The binder covers a patch of strands and loops on a DUF1642 domain-containing protein from Terrisporobacter. The strands offer mostly hydrophobic side chains, while the loops mix charged and polar groups with glycines and a few more hydrophobic residues.

Target sequence: MNKSDLKDGMVVTIRGGQQCILIERNLFKNNFTLNSTLFDYNEDLTHKKNKNNDIVKVFGIGKLKELWEREEVDWSKVPVGTKVKVSDDEIEWFNAYFIKKSSPITAFYVISAEGKLSDWSYCKLAEKPKEEVTFYDIDKEMHQYCYDHSEMCNRKCDTCGIKYILANYNLTRKDNK

The starting design, a 63-residue minibinder, lays two helices across this patch: QSNRFFFDETNFEFWIQALKKMAAFASEKMESTEDGGESKRAARLFKRLQKIVSIYEKARKKQ

Predicted complex (target, then binder):
């Protein structure tokens, strides 16, 4: 979703939580006051001066469900130790391991590649390749699943949810010499 | 309430009332301005706002 995709009559939600309606390049609050103008937005719907005005949801005209929502990481749900990339300028990025996001002043606390605690202005999840595993690794996970669900087991593994564990992995056969 | 049914935070009735006030402003500007180009732009905005109001009013009835 880009700024050029917006049409008059669309409602948006900004990061600060307020909703506005777009009329002739202006975003108006529901009390009829001007909130902001599209001139102050980048093409990616981020605000040039105030992150709290970043557009995070867009609704079609007269629609209850959003047409678009900004993908954002809920850092309160990211496990400690998750591989991330951090930056102070959004230009140069460094590998690190996530600890926490502070509030209200945003700082991302991480462990660097050198093992030192540091804090950064920006953070994003590192991409992970699909994990390569052996049968032994899968079997261990399947065994734990069966243990955890033993009270609900009906002994029909072909209809059990355990078969979907493989959907998360690329299985590699280990050759014996 | 209304938040449970239509939004995450969109309220059609508030938007209908906001749009009707904007349409009234556009109508007043259309009548009061001496610049024919500005009057035509205000008339087009008025018609557009009325159409948007109609879409929201129709959507409100379907809830």
């Amino acid at each position: 979703m880009n700024k050029s995709d917006l049409k008059d009559g669309m409602v948006v939600t900004i990061r600060g939580g307020q909703q506005c309606i777009l009329i002739e390049r202006n975003l108006f609050k529901n009390n009829f006051t001007l909130n902001s103008t599209l001139f102050d937005y980048n093409e990616d719907l981020t605000h040039k001066k105030n992150k709290n005005n970043d557009i995070v949801k867009v609704f079609g005209i007269g629609k209850l469900k959003e047409l678009w929502e900004r993908e954002e990481v809920d850092w309160s749900k990211v496990p400690v130790g998750t591989k991330v990339k951090v930056s102070d300028d959004e230009i140069e990025w460094f590998n690190a391991y996530f600890i926490k996001k502070s509030s209200p002043i945003t700082a991302f606390y991480v462990i660097s590649a050198e093992g030192k605690l540091s804090d950064w202005s920006y953070c994003k999840l590192a991409e992970k390749p699909k994990e390569e595993v052996t049968f032994y690794d899968i079997d261990k996970e399947m065994h734990q699943y069966c243990y955890d669900h033993s009270e609900m087991c009906n002994r029909k593994c072909d209809t059990c949810g355990i078969k979907y564990i493989l959907a998360n992995y690329n299985l590699t056969r280990k050759d014996n010499k | 309430q209304s938040n449970r049914f239509f939004f995450d935070e969109t309220n059609f009735e508030f938007w209908i009332q906001a749009l009707k006030k904007m349409a009234a402003f556009a109508s007043e500007k259309m009548e009061s301005t001496e610049d024919g180009g500005e009057s035509k732009r205000a008339a087009r905005l008025f018609k557009r706002l009325q159409k948007i109001v109609s879409i929201y009013e129709k959507a409100r009835k379907k809830q």

All structures and binding outcomes here are computed predictions, not laboratory measurements. Replacements are always in the binder, and the residues they touch belong to the target.

Q: The first trial makes M22F and K29R in the binder's first helix. M22 rests against target F28, while binder K29 has no steady contact. How does the pair fare?

A: It comes out about level in the prediction, so the starting design stays. F22 touches target I23 and F32 as well as F28, but the wider contact brings no evident gain.

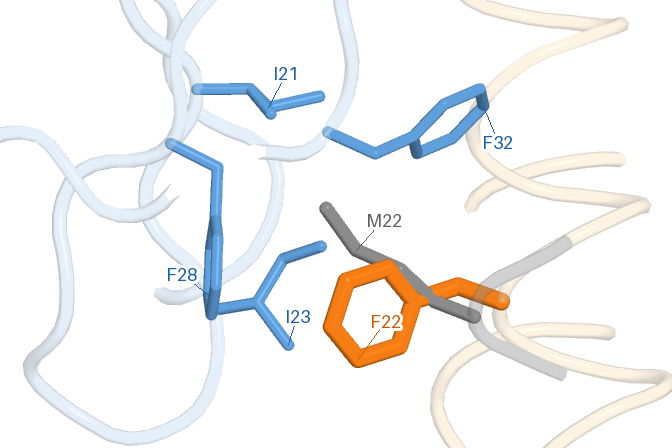
M22F near target I21, I23, F28 and F32, with the old side chain gray, the new one orange and target residues blue. The close-ups each come from a single predicted structure, whose polar contacts are dashed; the description keeps to bonds found in a majority of the models.

Q: F12, in the first helix, touches target G62, K63 and L64, and L49, in the second, touches I23. What do F12L and L49I do?

A: They come out ahead in the prediction and are kept. L12 touches only L64, I49 stays on I23, and binder M22 shifts from target F28 to I21. The helices may settle better, though neither replacement can be credited alone.

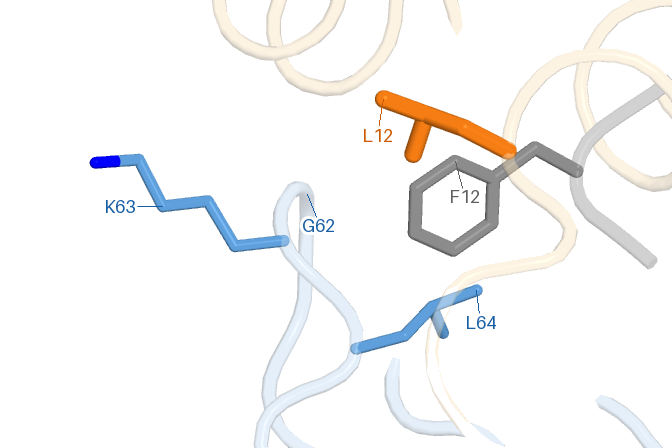
F12L beside target G62, K63 and L64.

Q: L19, in the first helix, lies on target I21. Y56, in the second, hydrogen-bonds to the G9 backbone and touches I61, G62 and L64. What follows from L19W with Y56I?

A: The variant comes out far behind in the prediction and is dropped. It cannot be placed reliably on the target. Isoleucine lacks tyrosine's ring and hydroxyl, and tryptophan may crowd I21, so either could be responsible.

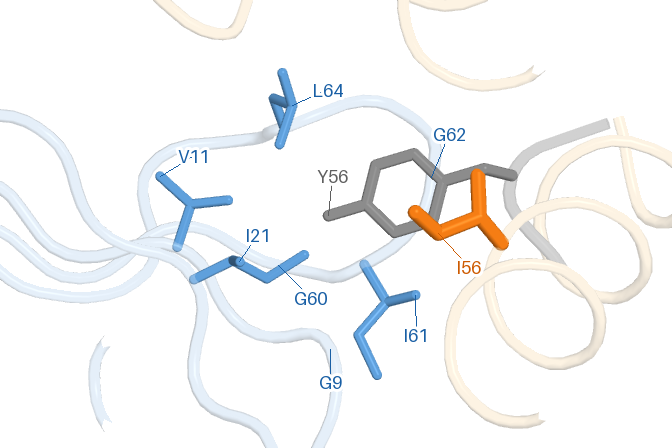
Y56I near target G9, I61, G62 and L64.

Q: N11, in the first helix, only grazes target L64. How does N11M compare with the best design so far?

A: It comes out ahead in the prediction and is carried forward. M11 lies against target F59 and L64, which probably suit a flexible hydrophobic chain better than a polar amide. Binder W15 also gains a hydrogen bond to target Q19.

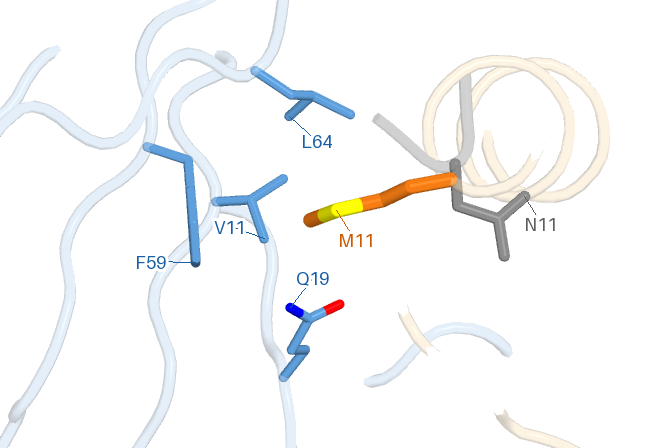
N11M beside target V11, Q19, F59 and L64.

Q: Y56 still bonds to the target's G9 backbone and touches I61, G62 and L64. What happens with Y56L alone?

A: Leucine comes out far behind in the prediction, and tyrosine stays. No dependable bound arrangement emerges, suggesting that hydrophobic character alone cannot replace tyrosine's shape and hydrogen bond.

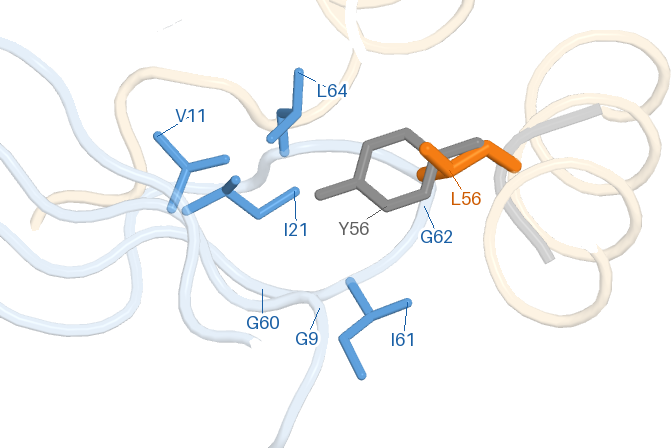
Y56L laid onto the earlier design's pose, near target G9, I61, G62 and L64.

Q: F25, in the first helix, touches target F32, and R48, in the second, forms salt bridges with D8 and E24. Where do F25K and R48S lead?

A: In the prediction they come out ahead, and both are kept. K25 still touches F32 and hydrogen-bonds to the N31 backbone, while S48 hydrogen-bonds to E24. Binder A26, L45 and I52 gain contacts too, so closer seating may outweigh the lost salt bridges.

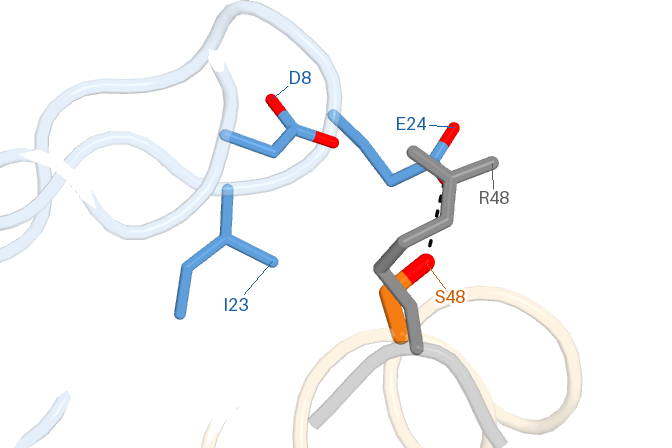
R48S beside target D8, I23 and E24.

Q: Neither R4, in a binder loop, nor R41, in the second helix, touches the target steadily. What comes of reversing their charges with R4E and R41E?

A: The result is about level in the prediction, and the arginines stay. The glutamates make no steady contact either, which probably explains it.

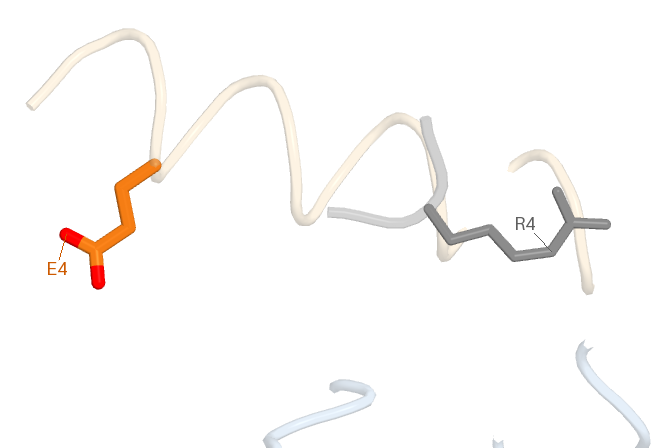
R4E, with the old binder laid onto the new pose and no target residue close enough to draw.

Q: M22 now sits against target I21, N30 and F32. What does M22F do on its own?

A: It comes out far behind in the prediction and is discarded. The ring trades I21 for N31, and binder K25 loses its hydrogen bond. The same replacement was tolerated alongside K29R in the starting design, so the interface may since have become less accommodating to a rigid ring.

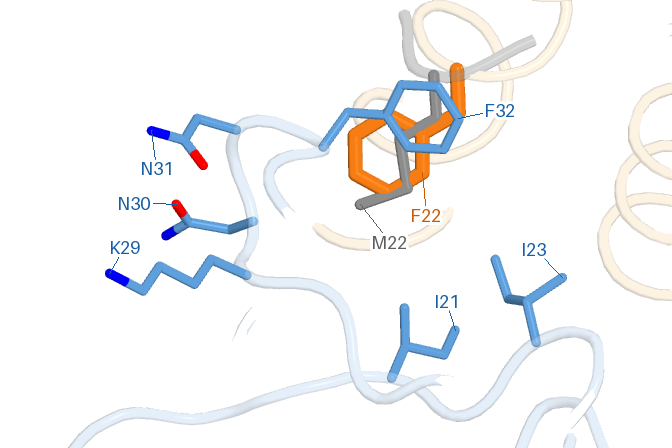
M22F among target I21, N30, N31 and F32.

Q: A18, in the first helix, touches target N30. How does A18Y fare?

A: Far behind is where it comes out in the prediction, so alanine stays. Y18 touches target I21, K29, N30 and F32 and hydrogen-bonds to the K29 backbone. However, binder M11 and L12 lose their target contacts, suggesting that the bulk levers their end of the helix away.

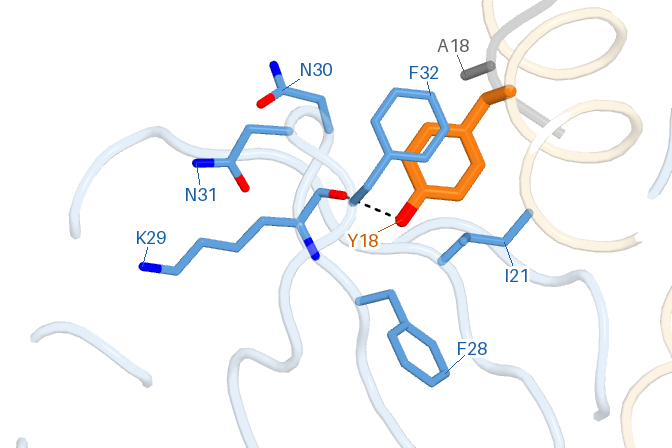
A18Y among target I21, K29, N30 and F32.

Q: In the first helix, F14 touches target N30, while K25 touches F32 and bonds to the N31 backbone. What about F14L with K25I?

A: The pair comes out roughly even in the prediction and is not adopted. L14 has no steady contact, and I25 keeps F32 without the hydrogen bond. Neither that bond nor the F14 ring seems essential.

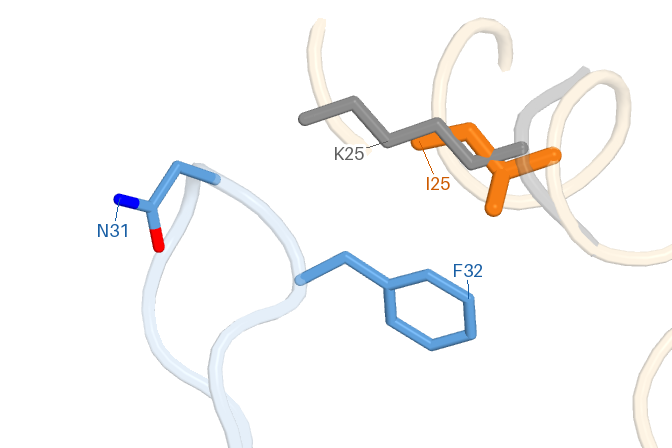
K25I beside target N31 and F32.

Q: What happens when M22S shortens the side chain spanning target I21, N30 and F32?

A: The design comes out far behind in the prediction, and methionine remains. S22 reaches only F32, and binder W15 and K25 lose their hydrogen bonds. Serine is probably too small and polar to fill this space.

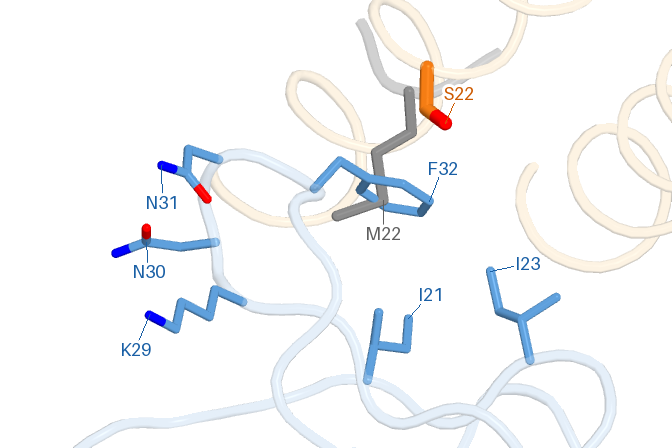
M22S near target I21, N30 and F32.

Q: In the second helix, I49 lies on target I23 and F32, and A59 on G62 and K63. How do I49D and A59K turn out?

A: They come out far behind in the prediction and are dropped. No reliable complex is modelled. Burying aspartate against hydrophobic residues is probably costly, and lysine may crowd the loop or repel K63, but the trial cannot separate these effects.

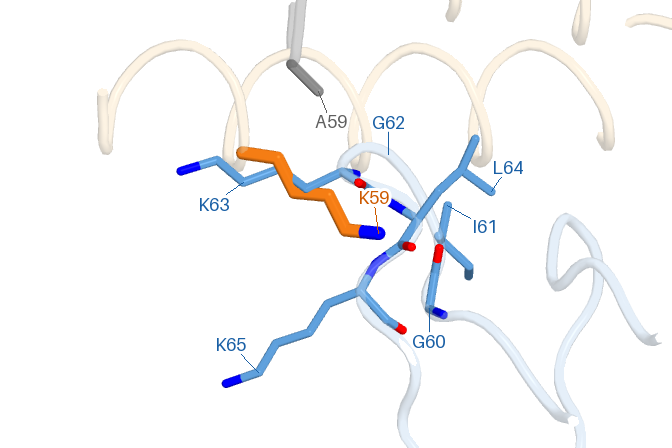
A59K laid onto the earlier design's pose, near target I61, G62, K63 and L64.

Q: L45, in the second helix, touches target E24 and F28. What does L45F bring?

A: In the prediction it comes out far behind, so leucine stays. F45 adds I23, but binder M11 loses F59, L12 loses L64, and W15 loses its bond to Q19. The larger ring may tilt the whole binder.

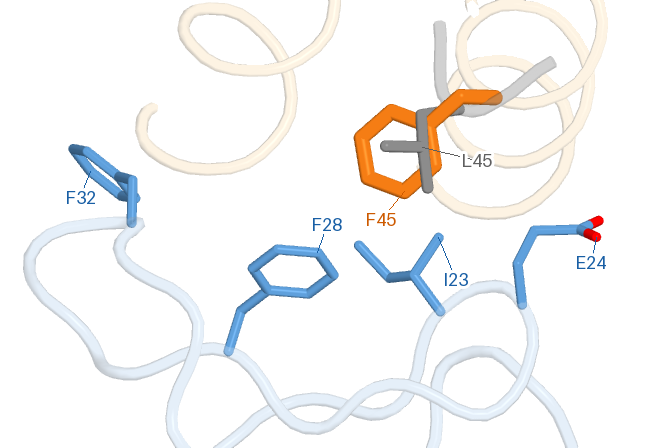
L45F beside target I23, E24, F28 and F32.

Q: A59 rests against target G62 and K63. How does A59L alone compare?

A: It comes out behind in the prediction and is not kept. L59 only brushes I61 and K63, suggesting that a larger side chain cannot sit as close to this loop.

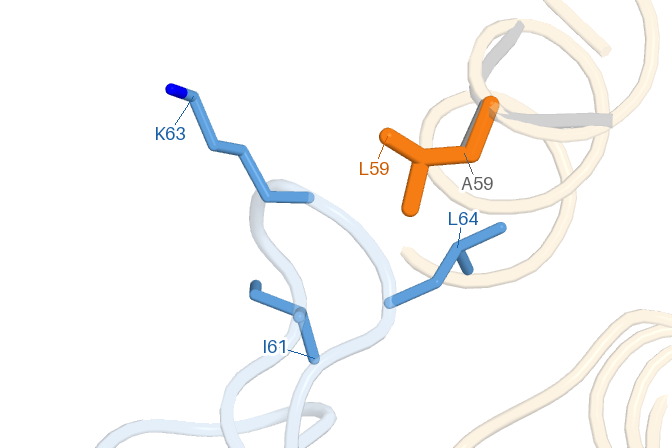
A59L near target I61, K63 and L64, with the old binder laid onto the new pose.

Q: F5, in a binder loop, and T10, in the first helix, have no lasting target contacts. What do F5D and T10V do?

A: They come out about level in the prediction, leaving the best design so far unchanged. Neither new residue engages the target steadily, the likely reason their polarity matters little.

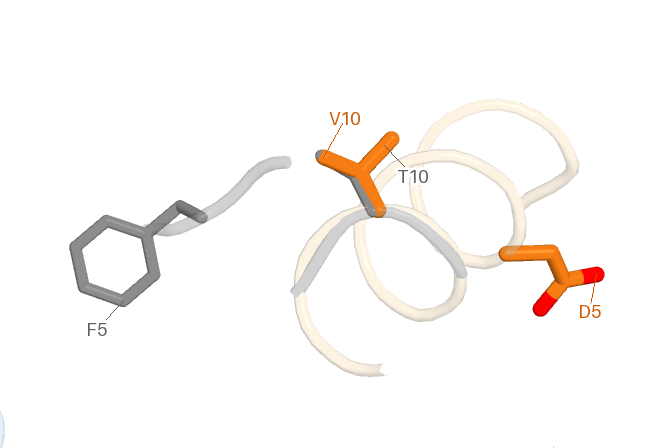
F5D and T10V, with the old binder laid onto the new pose and no target residue close enough to draw.

Q: L19 touches target I21, and L45 touches E24 and F28. What results from L19F with L45V?

A: This pair comes out far behind in the prediction, and both leucines stay. F19 keeps I21, V45 trades F28 for F32, and binder I52 loses I23. The hydrophobic surfaces may fit less well, but the contacts do not show which replacement is responsible.

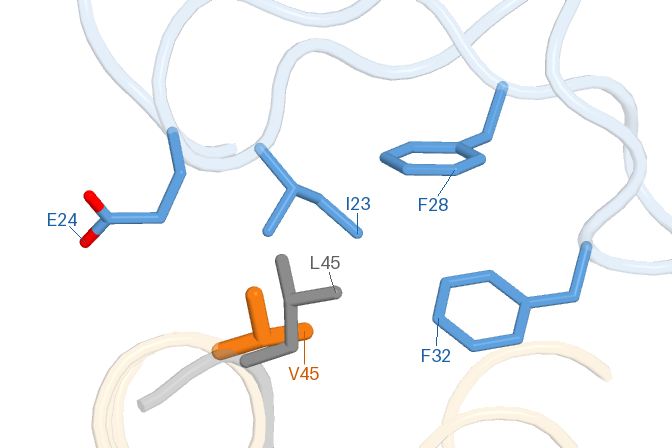
L45V beside target I23, E24, F28 and F32.

Q: Y56 bonds to target G9 and touches I61, G62 and L64, while A59 touches G62 and K63. How do Y56W and A59S fare?

A: Together they come out far behind in the prediction and are set aside. W56 keeps the backbone bond and trades L64 for V11, S59 bonds to the G62 backbone, and binder M11 loses F59. These modest changes do not readily explain so large a drop.

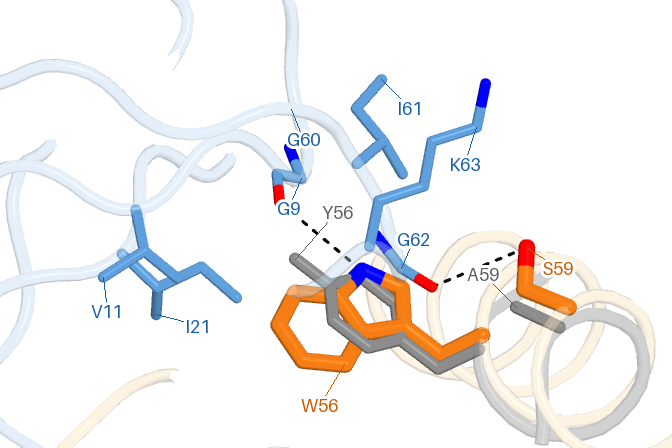
Y56W and A59S near target G9, V11, I61, G62 and K63.

Q: R4 has no steady contact, and R44, in the second helix, leans on target E24. What follows from R4I with R44Y?

A: The variant comes out about level in the prediction and is not adopted. I4 finds no steady partner and Y44 still touches E24, so that contact seems not to need a positive charge.

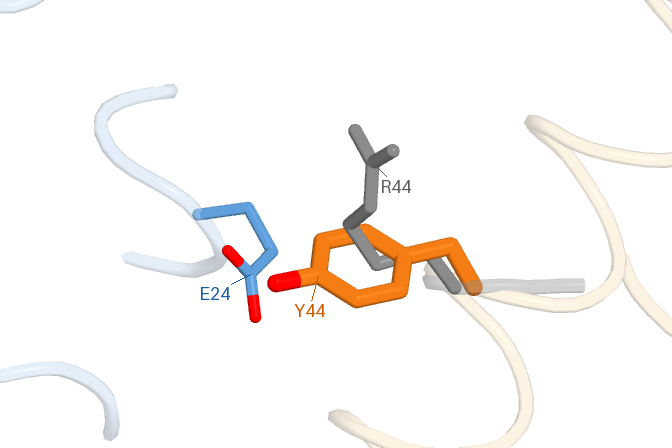
R44Y beside target E24.

The best design overall carries N11M, F12L, F25K, R48S and L49I. It comes out far ahead of the start in the prediction, with a confidently modelled interface.

Final sequence: QSNRFFFDETMLEFWIQALKKMAAKASEKMESTEDGGESKRAARLFKSIQKIVSIYEKARKKQ

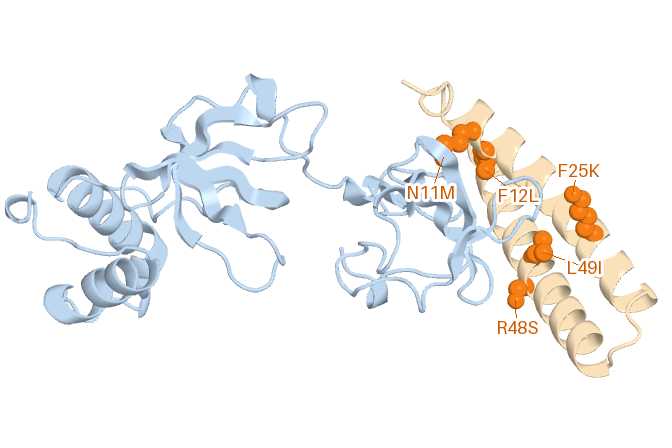
The final complex, with the target pale blue, the binder pale orange and side chains that differ from the start as orange spheres.

The predictions favor a binder with closely fitted hydrophobic side chains on both helices. On the first, that means methionine at 11 against target F59 and L64, with L12 alongside, and a flexible methionine at 22 spanning I21 and F32. Binder L19 and W15 also cover I21, though W15 is never varied. On the second helix, medium-sized L45, I49 and I52 cover target F28 and I23, S48 bonds to E24, and tyrosine at 56 supplies both a ring and a bond to the G9 backbone. Binder positions 18 and 59 do best as alanine among the residues tried.

The predictions argue against added bulk at 18, 22, 45 or 59, a small polar residue at 22, replacing Y56, and probably a charge at 49. The replacements tried away from the interface change little, and extra contacts at one position tend not to pay when they cost contacts elsewhere.